The target was glutaredoxin: MRLFFRYFFKLVHLIVGPMLLAWDWATTPKGIDREREQQQRIDEETQNFTLYQFRTCPFCIKVRRAIKRLSLNIDQCDAQRNGPCREALLEGGGAVKVPCLKIARADGTTEWLYESNDIIAYLQQNYA

The starting nanobody, numbered sequentially along its chain, was: QVQLVESGGGLVQAGGSLRLSCAASGSIFSINAGGWYRQAPGKQRELVAVIDSDGSTRYADSVEGRSTISSDNAKNTVYLQLSSLKPEDTAVYYCNAAVQEADRRHVITQYWGQGTQVTVSS

Folding the sequences together gives this model.
């Protein structure tokens, strides 16, 4: 009886994991459609933006879904392990906290925006 | 808006010491990271030292054991002490700070100073 429940929960987790990934993929909203020239201008503006994230972080998932919904092409950098991504986040933003959006503008200014809700609000206000 | 002003550069003999200061002015809630970078003629800007808000420090290999970075949060100032100076330390030294401004929640802005010349003669 105890072995049945132990293996049952292991089996559920083994099946649920891929199903959650498939569900997330299938339920991610389609991005908005734009004219090609408008999309190119937005892509040019955001080409130097970077989302610093941990892949499994729920707040990071919220931001990635918003990026997809807004049809944005923003580079993503996994800061979970030691490496260039984590170092850049610490040196620039001052803290290894995710999600964080690096906003590098053409005029040379760089801002590091923390908090998933603030990141999403920024992206919606500027690119919806 | 925030301005960073470096001071403490100049001409020094090899083997000597300098203390560089970087004072931040403006409407500042916190300095989340401070750093010193340098650029020698014909070379790219390189990291010298970084200090974060927890006081953790990191140094480039070229200056480790000869440099100390520190901060005074009450004065919004970051310091770099360089000792046992060598002619190859000759460069323009730039301060960088990751600053949270007083009225911008969750936004950290990177600022750079204009640089201070350090020249080490043999």

All structures and binding effects here were computed, and would need confirming at the bench.

## Variant 1

Swapping in Val50Trp + Arg58Tyr + Arg104Thr + His106Asn was predicted to leave the nanobody a weaker binder. In the starting design, binder Arg58 (CDR2) and Arg104 (CDR3) formed salt bridges with target Glu91 and Glu111, respectively. Binder His106 lay against target Tyr114 and Glu115 and hydrogen-bonded to Asp118, while binder Val50 made no lasting contact. The variant could not be placed reliably, but removing positive charges from this acidic interface was a plausible cost.

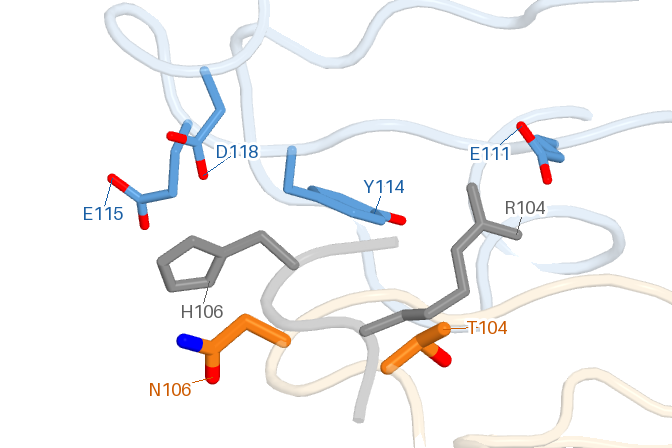
His106Asn and Arg104Thr overlaid on the earlier pose near target Glu111, Tyr114, Glu115 and Asp118, with old side chains gray, new ones orange and target residues blue. Throughout, dashed lines are the polar contacts of just the one model drawn; the text follows the consensus of the predictions, so the two can differ.

## Variant 2

The Asn32Thr + Arg58Tyr variant lost predicted affinity against the starting design and had no dependable pose. Binder Asn32 in CDR1 had only grazed target Gly93 and Gly94. The likelier culprit was Arg58Tyr, since neutral tyrosine cannot replace the salt bridge to target Glu91.

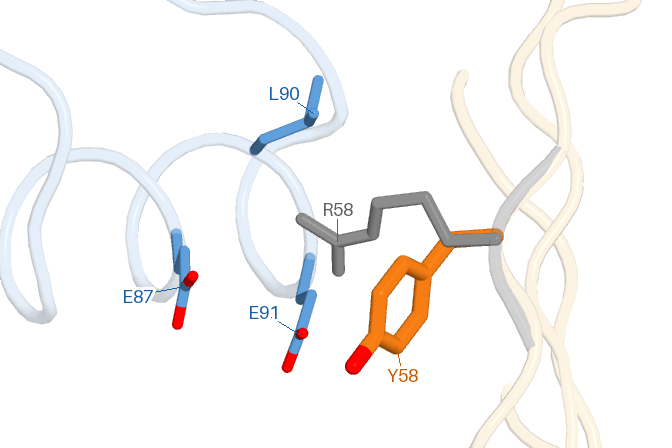
Arg58Tyr overlaid on the earlier pose beside target Glu87, Leu90 and Glu91.

## Variant 3

The computed binding outcome for Asp52Glu + Val107Leu was roughly a wash. The longer glutamate rested on target Leu90, which aspartate had only brushed. Leucine kept valine's contact with target Glu111 and also reached Leu113. The extra contact brought no clear benefit, so the starting design remained the current lead.

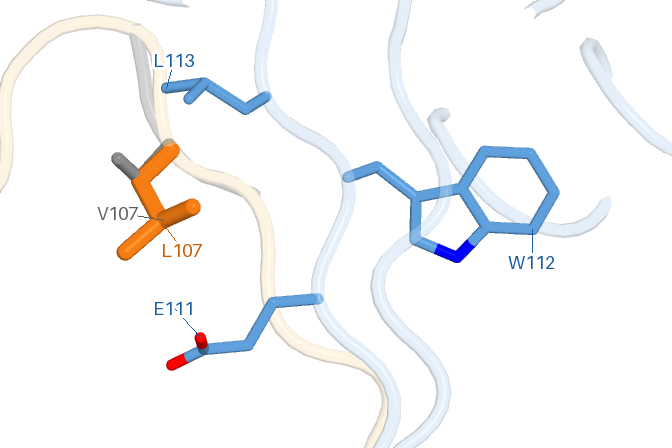
Val107Leu with target Glu111, Trp112 and Leu113.

## Variant 4

With Asn32His + Ala33Gly, modelled binding deteriorated relative to the current lead. Both CDR1 residues had sat at the fringe of the interface, Asn32 near target Gly93 and Gly94, and Ala33 near target Leu90, Glu91 and Gly94. No trustworthy pose emerged, and such faint contacts did not explain the loss.

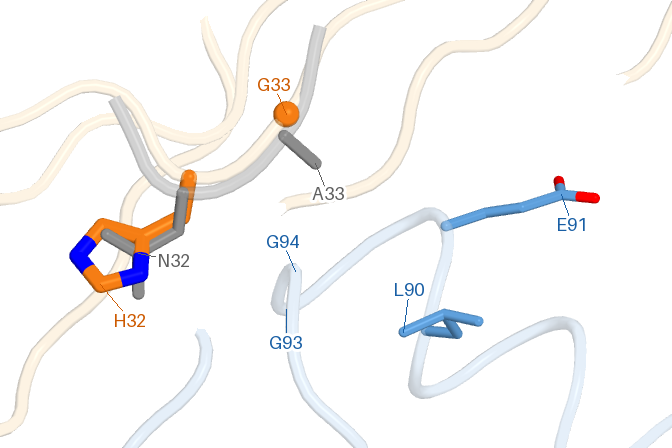
Asn32His and Ala33Gly near target Leu90, Glu91, Gly93 and Gly94.

## Variant 5

Introducing Ser53Glu + Asn96Gln + His106Gln + Thr109Phe gave a weaker predicted binder, with its placement uncertain. Glutamine removed the His106 ring that had rested on target Tyr114, and phenylalanine added bulk where Thr109 had met target Glu111. Either could have hurt, as could a new negative charge at binder position 53, beside target Gly94. Binder Asn96 had made no consistent contact.

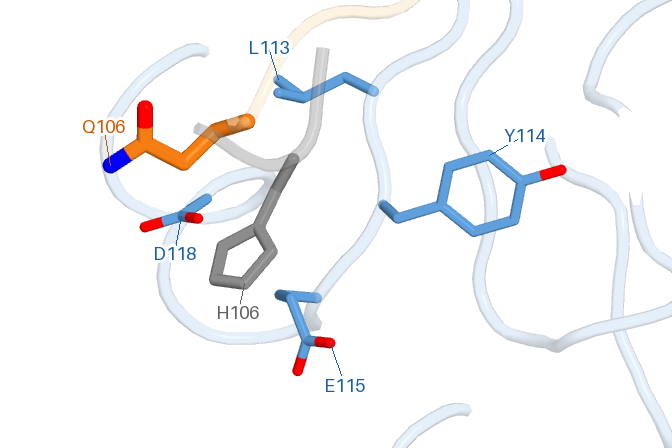
His106Gln with target Leu113, Tyr114, Glu115 and Asp118.

## Variant 6

The Ser56Thr + Val99Ile + Asp103Gly + Ile108Leu variant gained a great deal of predicted affinity and became the current lead. Of these positions, only 108 steadily touched the target. Like isoleucine, leucine sat against target Gly93 and Tyr114 and made a backbone hydrogen bond with Trp112.

Elsewhere, binder Ser53 gained a backbone hydrogen bond with target Gly94, while binder Gln110 lost its packing against target Gly92 and Trp112. Removing Asp103 may have eased repulsion from the acidic surface or let CDR3 settle differently, but no single mutation could be credited.

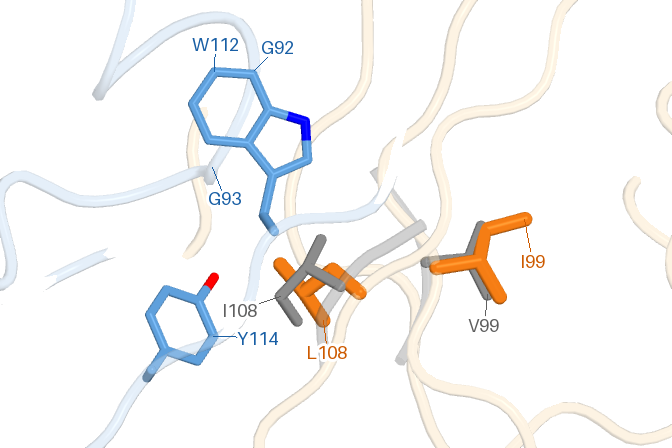
Ile108Leu and Val99Ile with target Gly92, Gly93, Trp112 and Tyr114.

## Variant 7

For Arg104His + Val107Ile, the predicted binding outcome against the current lead was a loss. Histidine, shorter and mostly neutral, gave up arginine's salt bridge to target Glu111 and found no stable partner. Isoleucine kept the contact with target Glu111 and added Leu113, which apparently could not make up for the missing charge pair.

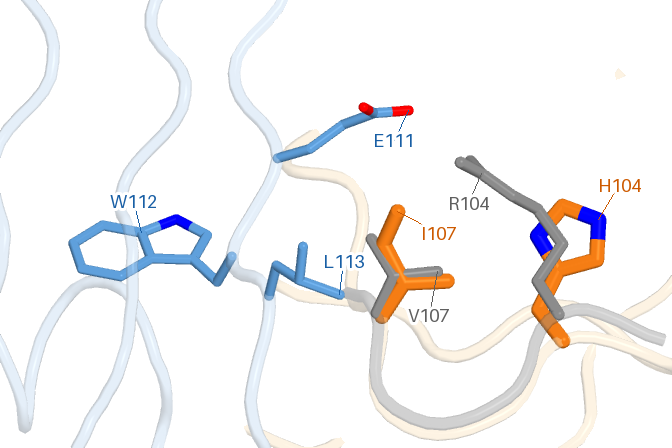
Val107Ile and Arg104His with target Glu111, Trp112 and Leu113.

## Variant 8

With Arg105Gly + Gln110Ser, computed binding deteriorated sharply, and the complex could not be modelled with confidence. Binder Gln110 had paired backbones with target Thr110, rested against it and hydrogen-bonded to target Trp112. Serine may have been too short for that role. Binder Arg105 had only skimmed target Asp118, although glycine there could have loosened the loop.

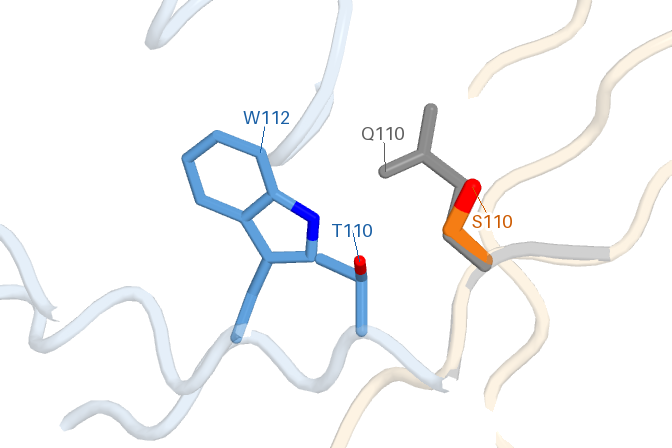
Gln110Ser overlaid on the earlier pose beside target Thr110 and Trp112.

## Variant 9

Swapping in Ser53Gln + His106Trp was expected to leave a far weaker binder. Gln53 lost serine's hydrogen bonding to target Gly94 and merely brushed Gly94 and Ala95. Trp106 kept the backbone bond to target Tyr114 and the contact with Glu115, but lost the packing on Tyr114 and the hydrogen bond to Asp118. The larger side chains seemed to fit these polar sites poorly.

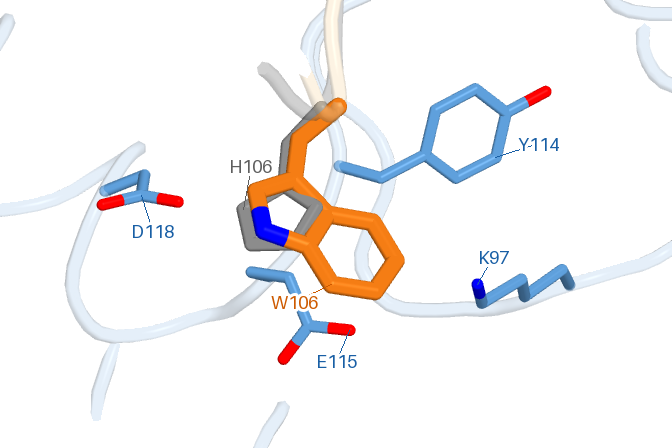
His106Trp with target Lys97, Tyr114, Glu115 and Asp118.

## Variant 10

The Asn32Gln + His106Ile variant lost predicted affinity heavily and yielded no reliable pose. Binder Asn32 had hardly touched target Gly94, so suspicion fell on position 106. An isoleucine side chain cannot hydrogen-bond to target Asp118, and it has no flat ring to lay against Tyr114.

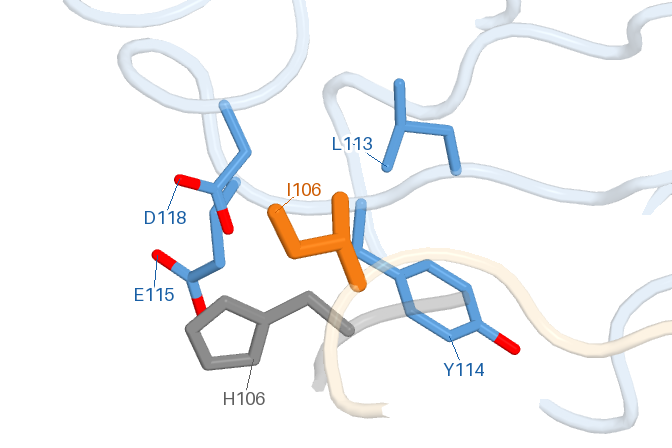
His106Ile overlaid on the earlier pose near target Leu113, Tyr114, Glu115 and Asp118.

## Variant 11

The modelled binding outcome for Ala33Leu + Ala98Pro + Arg105Tyr + Leu108Arg was a large loss. Leu33 gained packing on target Gly94, as did Pro98 on target Gly92 and Gly93, while binder position 105 stayed peripheral. Arg108 kept the backbone bond to target Trp112 but no longer lay against Gly93 and Tyr114, suggesting that this spot preferred a nonpolar side chain. Binder Ser53 also lost its hydrogen bonding to target Gly94.

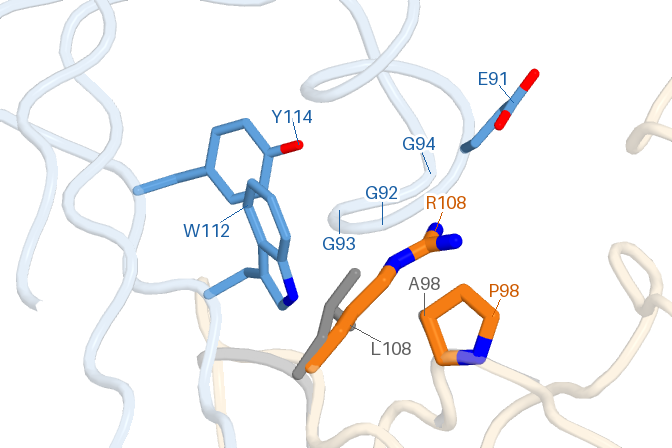
Leu108Arg and Ala98Pro with target Glu91 through Gly94, Trp112 and Tyr114.

## Variant 12

With Arg58His + Ala98Tyr + Arg105Lys + Leu108Lys, predicted binding fell far below the current lead, leaving no convincing pose. The set removed the salt-bridge partner of target Glu91, put a bulky ring near target Gly92, and placed a charge where leucine had covered target Gly93 and Tyr114. Any of these looked more damaging than the conservative Arg105Lys.

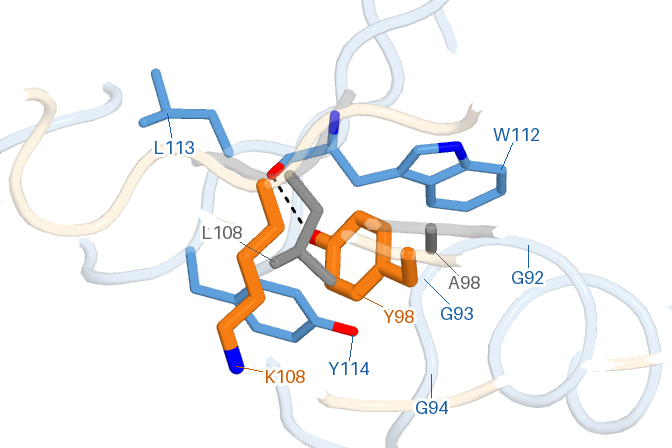
Leu108Lys and Ala98Tyr with target Gly92 through Gly94 and Trp112 through Tyr114.

## Variant 13

Introducing Asp52Asn + Leu108Val gave a stronger predicted binder, which became the current lead. Asn52 leaned on target Leu90 as aspartate had. The smaller Val108 gave up target Tyr114 but kept Gly93 and the backbone bond to Trp112.

Binder Ala33 and Val50 now met target Glu91, and binder Gln110 regained packing on target Trp112, while binder Ser53 lost its hydrogen bonding to target Gly94. This suggested a small reseating of the interface, which either mutation could have caused.

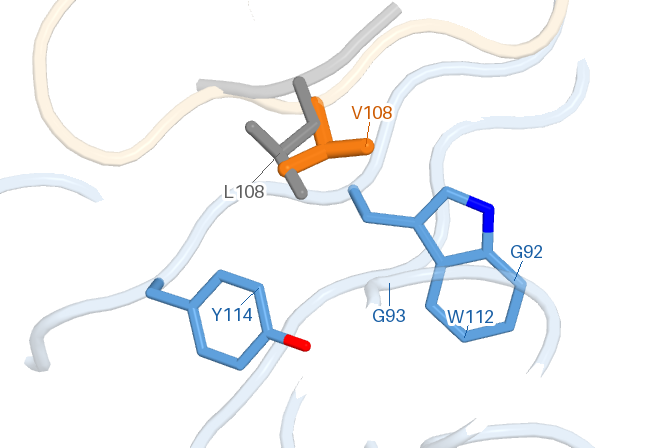
Leu108Val with target Gly92, Gly93, Trp112 and Tyr114.

## Variant 14

The Ala33Ile + Val50Ile + Asn52Val + Val107Ile variant lost computed affinity. The mutated positions kept their contacts with target Leu90, Glu91 and Glu111, while Ile33 added target Gly94 and Ile107 added target Leu113. The contacts did not account for the loss, though crowding the charged target Glu91 with nonpolar groups might have contributed.

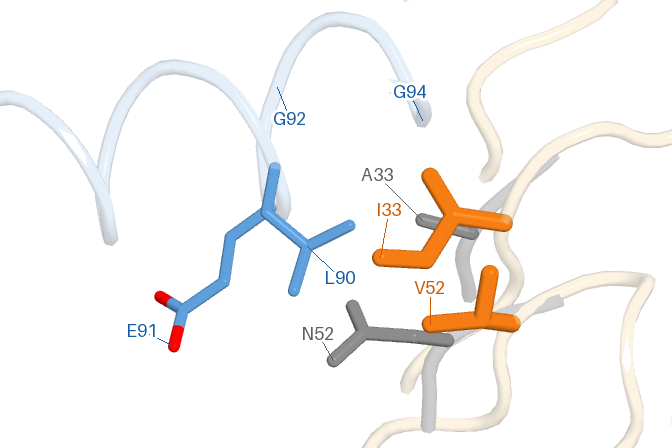
Ala33Ile and Asn52Val with target Leu90, Glu91, Gly92 and Gly94.

## Variant 15

For Asn52Asp + Ala98Gly, the predicted binding outcome was a gain, and both mutations were kept. The restored Asp52 still rested on target Leu90. Gly98 only grazed target Gly92, where alanine had also brushed Glu91. Binder Ser53 recovered its hydrogen bonding to target Gly94, and binder Ala33 lost its packing on target Glu91. Removing a methyl group may have made room for the target's glycine-rich stretch, but the reversion could also have been responsible.

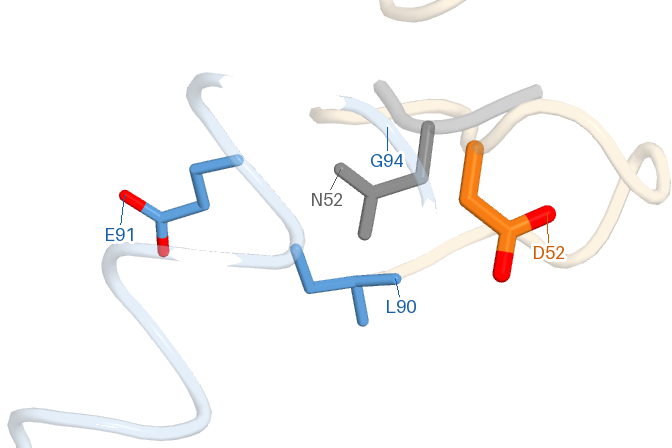
Asn52Asp with target Leu90, Glu91 and Gly94.

## The final design

Variant 15 was the best overall and was predicted to bind far better than the start. It carried Ser56Thr + Ala98Gly + Val99Ile + Asp103Gly + Ile108Val, and its interface was modelled with confidence.

Its sequence was: QVQLVESGGGLVQAGGSLRLSCAASGSIFSINAGGWYRQAPGKQRELVAVIDSDGTTRYADSVEGRSTISSDNAKNTVYLQLSSLKPEDTAVYYCNAGIQEAGRRHVVTQYWGQGTQVTVSS

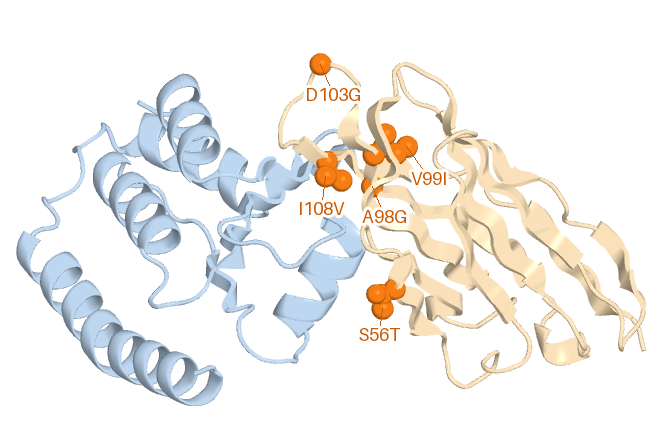
The final complex, with the target pale blue, the binder pale orange and side chains that differ from the start as orange spheres.

The predictions favored a CDR3 running alongside the target's strand, with binder His106, Val108 and Gln110 making backbone hydrogen bonds to target Tyr114, Trp112 and Thr110, respectively. The preferred side chains were histidine at 106 to reach target Asp118, a compact aliphatic group at 108 over target Gly93, and glutamine at 110. Arginines at binder positions 58 and 104 paired with target Glu91 and Glu111, with binder Val107 and Thr109 also lying against the latter. In CDR2, Asp52 rested on target Leu90 and a small Ser53 bonded to target Gly94.

The predictions disfavored variants that removed either of those arginines, replaced His106, shortened Gln110, put a positive charge at 108 or enlarged position 98. Extra hydrophobic contact with target Leu113 brought no evident reward. Because mutations always came in groups, each of these single-position preferences remained an inference.